# Tuning a minibinder against a LytR/AlgR family regulator

The starting design is a 63-residue minibinder with a very acidic front end, and it has no convincingly modelled position on its target, a LytR/AlgR family response regulator transcription factor from Bacteroidota.

Target sequence: MEFPVSGNSFVVADAGINNYVGKRSFLVHKRNKYYTVPTDQVAYFYISHEIPVLVTYDRQEYFVNYSLESLQQMLTGRQFYRLNRQYLVSFNAIKEIEHYFARKLLVALTIPTKEKLLVSKEKASSFLKWLENR

Starting design: QEEEEDEEDEDEDELEEDEDYREWLREMIIILKRMISNPYISPEMKKLLRKFLRRLERLYRAQ

Predicted complex (target, then binder):
């Protein structure tokens, strides 16, 4: 069953002033019911078989009709970081950072993920600086 | 905007113990020490960063 997902209302961001108010909630559909999921309940987004999935801190998963690229534009960069092509994670979801083979960082979240979350050596410095700006 | 290509290979047979690895460790350690000294970083994040810093320092000394 296919329903339109309300997400057309982009918050206006202007040149010169970082006044960007990110998307505050998602209207999602699961088991023939609609739910409103506040953005502050989202731990991360990931790609499952080419479909973006929203994952909450209580481990519920919902399909969303936005690419991760679009989500980055709708959400504040202070709150969400694109770890790699597959994962967009909330600052508040990050539990642990470890060294990983081949000069990568392994990021563990407060809730489980299906794959290890790796940050490339090239992005490691940028990721750490992003954490600092919080 | 950069297009980040995730080259996530499960192949972990690339090992390096040269100056590039040592320099990478040192860079990370410097960044972490600065971040931990930043008063605007939350106590929870500082705890995470200190744990990570200790692991990197052990790796660096084991060179």
């Amino acid at each position: 069953m296919e329903f339109p997902v309300s997400g057309n209302s982009f918050v206006v961001a202007d040149a010169g002033i970082n006044n960007y108010v990110g998307k505050r909630s998602f209207l999602v559909h699961k088991r023939n019911k609609y739910y409103t999921v506040p953005t502050d309940q989202v731990a991360y987004f990931y790609i499952s078989h080419e479909i973006p999935v929203l994952v909450t801190y209580d481990r519920q998963e919902y399909f969303v009709n936005y690419s991760l690229e679009s989500l980055q534009q709708m959400l504040t960069g202070r709150q969400f970081y694109r770890l790699n092509r597959q994962y967009l994670v909330s600052f508040n979801a990050i539990k642990e950072i470890e060294h990983y083979f081949a000069r990568k960082l392994l990021v563990a979240l407060t809730i489980p993920t299906k794959e290890k979350l790796l940050v490339s050596k090239e992005k490691a410095s940028s990721f750490l600086k992003w954490l600092e700006n919080r | 905007q950069e297009e980040e290509e995730d080259e996530e290979d499960e192949d972990e047979d690339e090992l390096e113990e040269d100056e590039d690895y040592r320099e990478w460790l040192r860079e990370m350690i410097i960044i972490l020490k600065r971040m931990i000294s930043n008063p605007y970083i939350s106590p929870e994040m500082k705890k995470l960063l200190r744990k990570f810093l200790r692991r990197l320092e052990r790796l660096y000394r084991a060179q």

Every structure here is computed, and the effect of each change is inferred from those models, not measured. Each variant is built on the best design so far, called the parent sequence, and compared with it.

## The loop and the start of the second helix

Hypothetically, would I41V/E44R make binding worse or better? Binder residue I41 lies in the loop between two helices and E44 in the second helix, neither with reliable contacts yet. Better, by prediction, and this becomes the parent sequence. V41 rests against the target's E132, while R44 hydrogen-bonds to the backbone of target F91 and I94. Arginine can donate hydrogen bonds where glutamate cannot, though either change could be responsible.

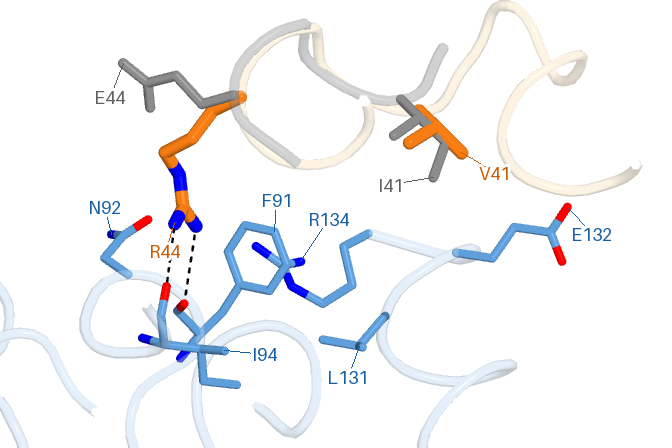
E44R and I41V near target F91, I94 and E132, with old side chains gray, new ones orange and target residues blue. Each close-up shows one of several predicted models, with close polar atoms joined by dashes; a bond that most other predictions lack is treated as absent in the text.

How does L48I affect recognition? In the second helix, L48 lies against the target's strand residues K95, E96 and I97. Predicted recognition improves greatly, and the change is kept. I48 touches the same residues, and the binder's R55 gains a salt bridge to target E96. Isoleucine branches closer to the backbone and may fit this strand more snugly.

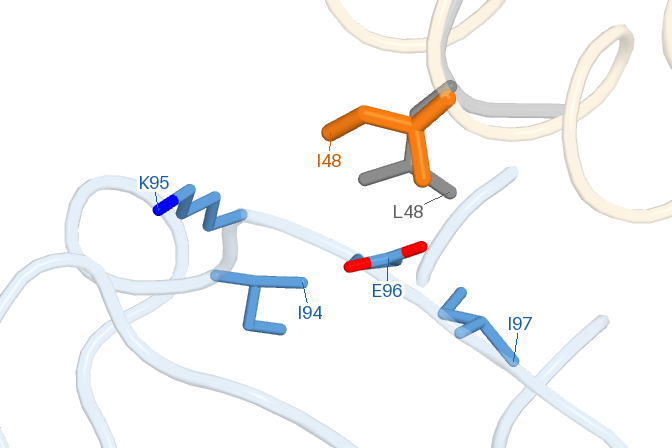
L48I beside target I94, K95, E96 and I97.

## Nonpolar side chains on both helices

Is M35N/M45P a better binder than the parent sequence? M35, in the first helix, meets target L128 and E132, while M45, in the second, meets F91 and L131. No, it is predicted to be far poorer. The model can no longer place the binder with confidence. Asparagine gives up nonpolar surface and proline can disrupt a helix, so both are plausible causes.

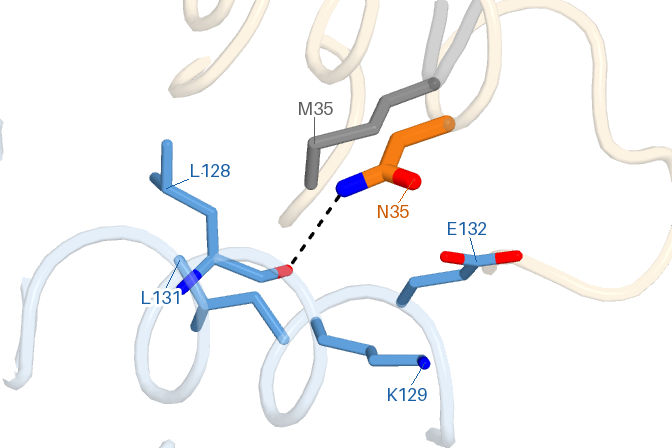
M35N with target L128, K129, L131 and E132.

What's the verdict on L49I, where the second helix only grazes target I97? Indifferent: predicted binding hardly changes, and the parent sequence stays. I49 is just as peripheral, which probably explains the tolerance. Elsewhere, small gains and losses appear, with the binder's I31 replacing M28 against target L128.

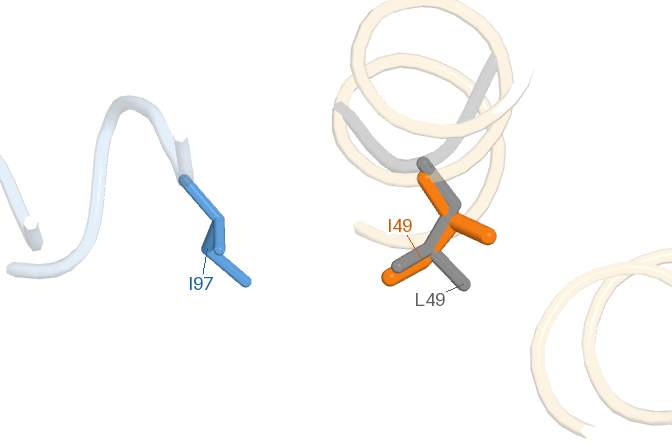
L49I next to target I97.

## Charged side chains at the rim

Would R44M, replacing the arginine that bonds to the backbone of target F91 and I94, weaken or strengthen binding? The model expects it to be much weaker. M44 finds no lasting contact. Methionine is long and flexible too, so the missing hydrogen-bond donors and charge are the likely problem.

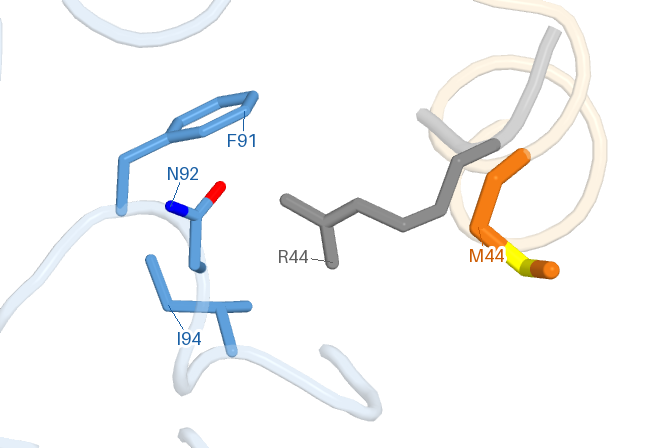
R44M near target F91, N92 and I94.

What does D20N/K51L do to recognition? D20, in the first helix, forms a salt bridge with target R103, and K51, in the second, both lies against and pairs with E96. Predicted recognition looks essentially the same, so neither change is kept. N20 just brushes R103, L51 still leans on E96, and the binder's L56 loses target H99. These salt bridges seem dispensable, perhaps because water competes for exposed charges.

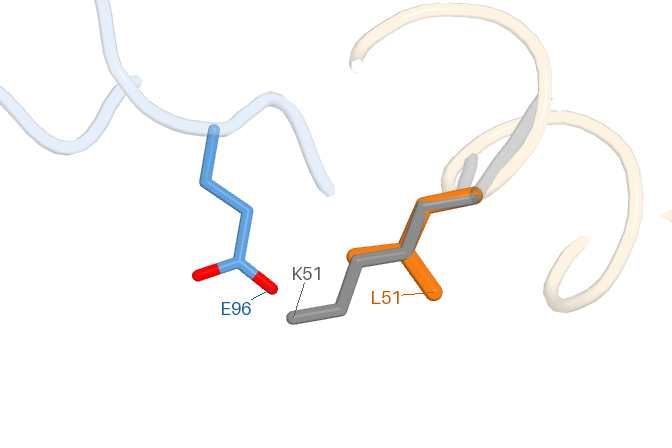
K51L beside target E96.

Does R44N/R55L outdo the parent sequence? R44 holds the target's backbone at F91 and I94, while R55, farther along the second helix, makes salt bridges to E96 and E98. No, modelled binding is far poorer. N44 makes no stable contact, L55 settles against target E98 and H99, and the binder shifts. Asparagine may be too short to stand in for arginine, although the lost salt bridges could also contribute.

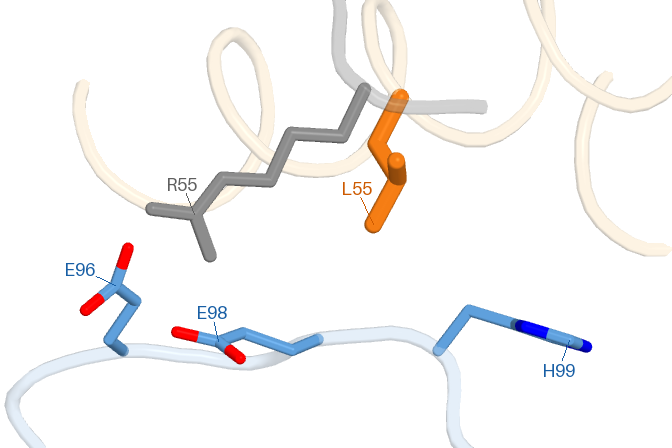
R55L with target E96, E98 and H99.

Where does R44V land, with valine at the position that bonds to target F91 and I94? It is unfavorable, with weaker predicted binding. V44 has no consistent partner. Methionine, asparagine and valine all miss the backbone, suggesting that this site needs both reach and hydrogen-bond donors.

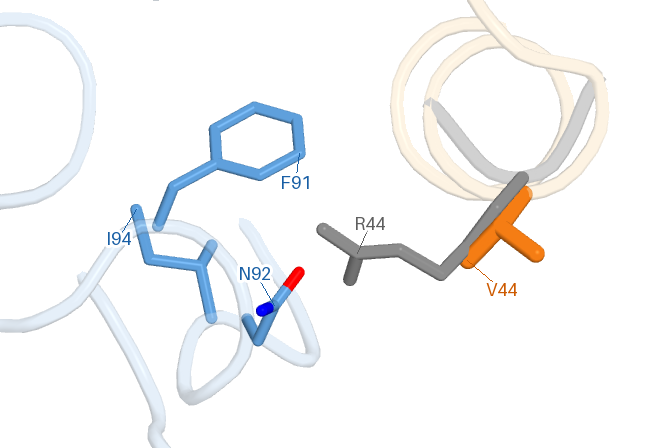
R44V near target F91, N92 and I94.

## The middle of the interface

Would D11A/M35L/F52L hurt binding or help it? D11, early in the first helix, has no regular partner. M35 touches target L128 and E132, and F52, in the second helix, covers I97, E98, H99 and L105. It helps, according to the model, and all three changes carry forward.

Both leucines keep their predecessors' partners, and A11 stays clear of the target. The binder shifts, bringing its Y21 onto target A102 and its W24 and M28 onto A124. It gives up the V41 contact with E132, the R44 bond to F91 and the R55 salt bridge to E96. The leucines may allow better seating, but no single change can be credited.

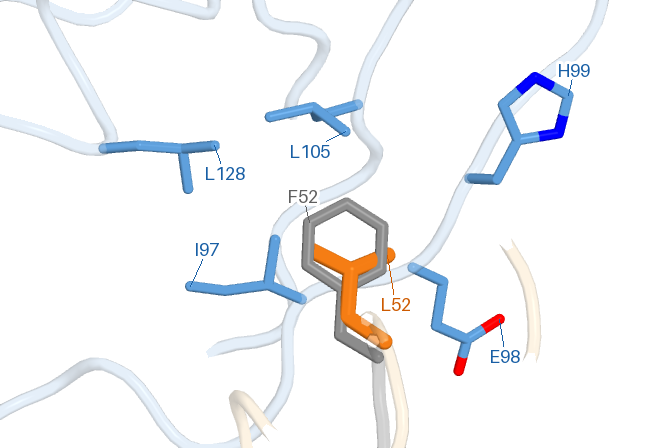
F52L with target I97, E98, H99, L105 and L128, the old binder laid onto the new pose.

How is recognition affected by L32E, where the first helix presses on target L128? Predicted recognition suffers badly. E32 still reaches L128, but now sets a charge against a nonpolar side chain. Shedding water without gaining a polar partner is probably costly.

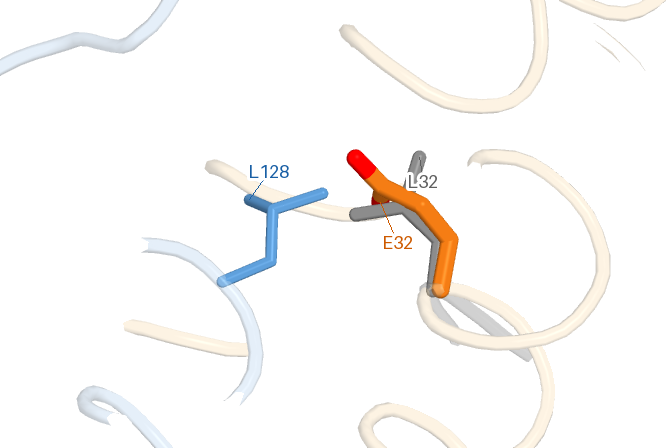
L32E against target L128.

Is E2T/L15T/R55D an improvement? E2, near the binder's N-terminus, skims target F101, L15 in the first helix has no settled contact, and R55 now only grazes E98. No, the two are predicted to be on par, and the parent sequence stays. None of the new residues holds on to the target, while binder Y21 loses A102 and L52 loses H99. Tolerance of a charge reversal suggests that position 55 matters little in this pose.

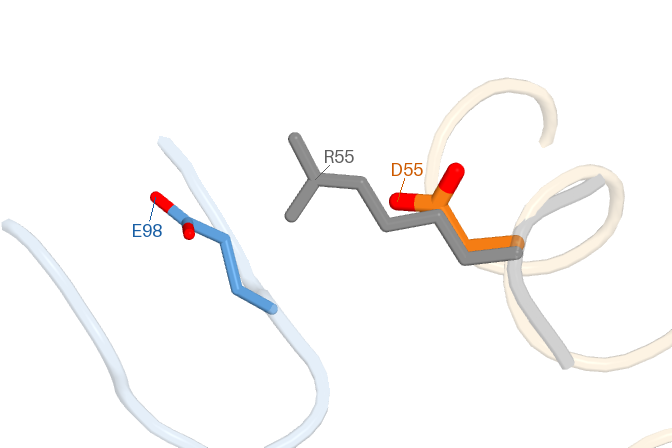
R55D near target E98.

What's the call on I48V/L52E? I48 sits on target K95, E96 and I97, and L52 on I97, E98, H99 and L105. Strongly unfavorable: predicted binding is much weaker. No dependable pose remains. Valine trims the packing surface, while glutamate brings a negative charge to a partly nonpolar patch beside target E98, and either could do damage.

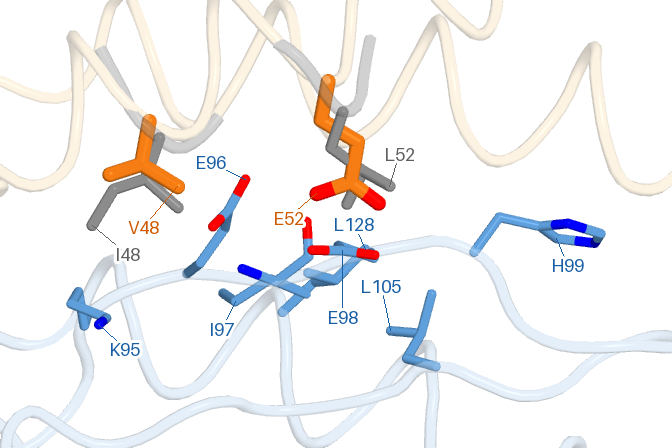
I48V and L52E along target K95 to H99 and L105, the variant laid onto the earlier design's pose.

## Along the first helix and its flanks

Suppose the first helix carries E12L/Y21G/W24F: is binding better or worse? E12 has no fixed partner. Y21 hydrogen-bonds to target H99 and lies against A102 and R103, while W24 contacts H99, R103 and A124. Worse, the model predicts. L12 stays unengaged, G21 scarcely reaches R103, and F24 keeps R103 and A124 but trades H99 for K121. Binder L52 also loses target L105. Reduced aromatic surface is a likely cause, and glycine may loosen the helix.

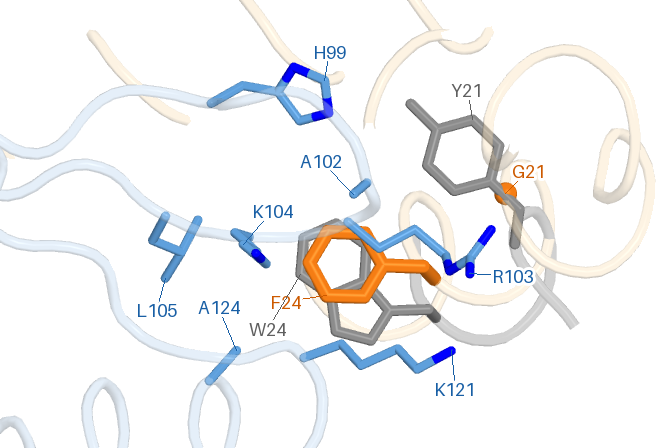
Y21G and W24F among target H99, A102, R103, K121 and A124.

What happens to recognition with L35Y/N38Y? L35 nestles against target L128 and E132, and N38, in the loop, hydrogen-bonds to E132. Modelled recognition falls sharply. Y35 adds target K129 as the binder's I31 loses it, and Y38 touches E132 without the hydrogen bond. Crowding or the lost bond could explain the drop.

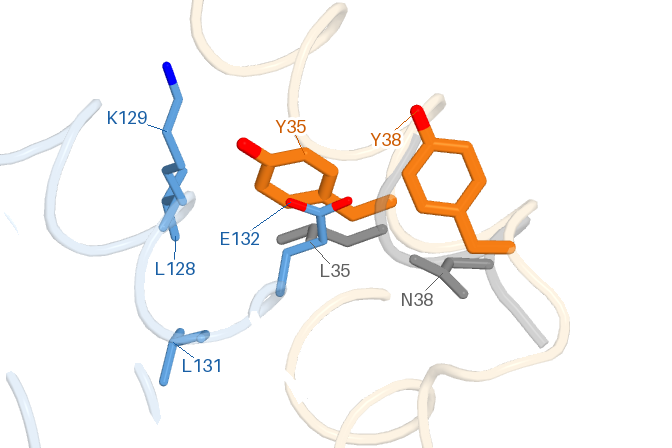
L35Y and N38Y with target L128, K129, L131 and E132.

Does E2L/D20Y beat the parent sequence? E2 makes glancing contact with target F101, as D20 now does with R103. No, predicted binding is level, and neither change is kept. L2 drifts free, Y20 rests on R103, and binder W24 gains target K104. Extra contact at this edge apparently adds little.

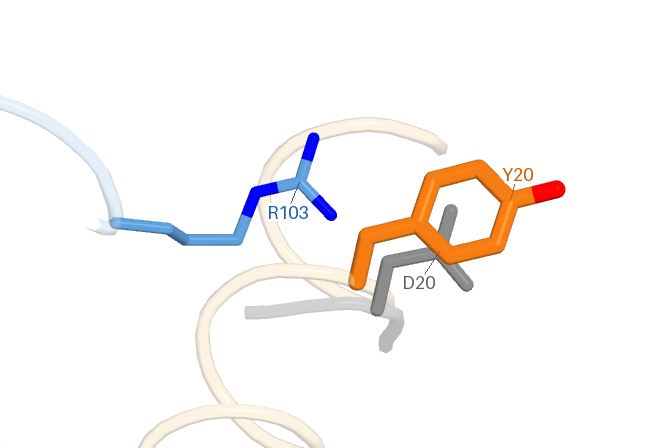
D20Y beside target R103.

What's the verdict on D13A, at a first-helix position with no persistent target contact? Indifferent, with no real predicted change, so the parent sequence stands. A13 is also out of reach, which presumably makes its side chain unimportant to the interface.

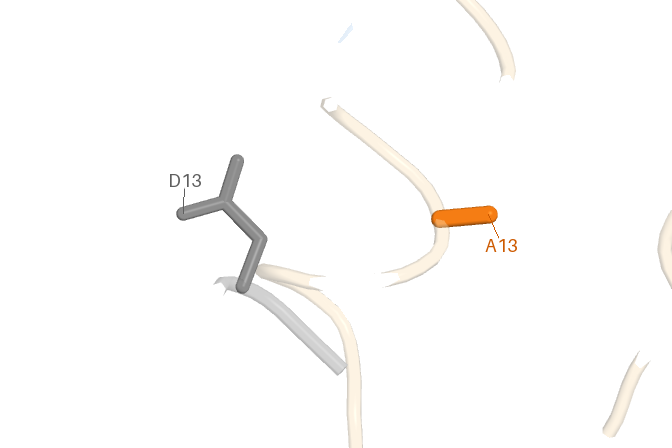
D13A with no target residue close enough to draw, the old binder laid onto the new pose.

Would E2L/W24L make binding worse or better? E2 skims target F101, and W24 spans H99, R103 and A124. Far worse, by prediction. L2 has no lasting partner, L24 touches only target K121, and the binder shifts, pulling Y21 off A102 and M28 off A124 and S125 despite new contacts elsewhere. E2L was tolerated alongside D20Y, so losing tryptophan's broad ring is the likelier cause.

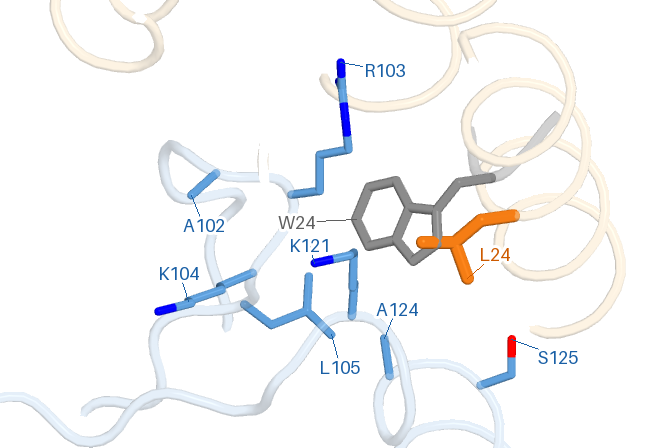
W24L among target A102, R103, K104, L105, K121, A124 and S125.

## What this target wants

The best design overall carries D11A/M35L/I41V/E44R/L48I/F52L. It has a confidently modelled interface and is predicted to bind far better than the starting design.

Final sequence: QEEEEDEEDEAEDELEEDEDYREWLREMIIILKRLISNPYVSPRMKKILRKLLRRLERLYRAQ

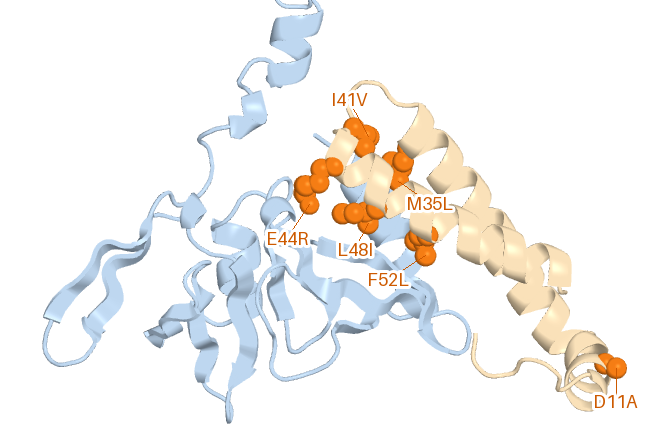
The whole final complex, with the target pale blue, the binder pale orange and side chains that differ from the start as orange spheres.

The predictions favor a nonpolar face built from both binder helices. On the first, M28, I31, L32 and L35 gather around target L128, with leucine or methionine suiting position 35. Beside them, the large aromatics Y21 and W24 cover the target's H99 and R103 region. On the second, M45 meets target F91 and L131, while I48 and L52 follow the strand from K95 to H99. Isoleucine is strongly preferred to leucine at 48.

Among polar contacts, the clearest preference is for arginine at binder position 44, reaching the backbone of target I94. N38, bonded to target E132, also looks worth keeping, though it was never changed alone. Binder positions 2, 13, 15, 20, 49 and 51 appear tolerant, as does 55 in the final pose.

The predictions argue against charge at binder position 32 and against replacing R44. Less directly, since these came in combinations, they disfavor glutamate at 52, proline at 45, asparagine or tyrosine at 35, and smaller side chains at 21, 24 and 48.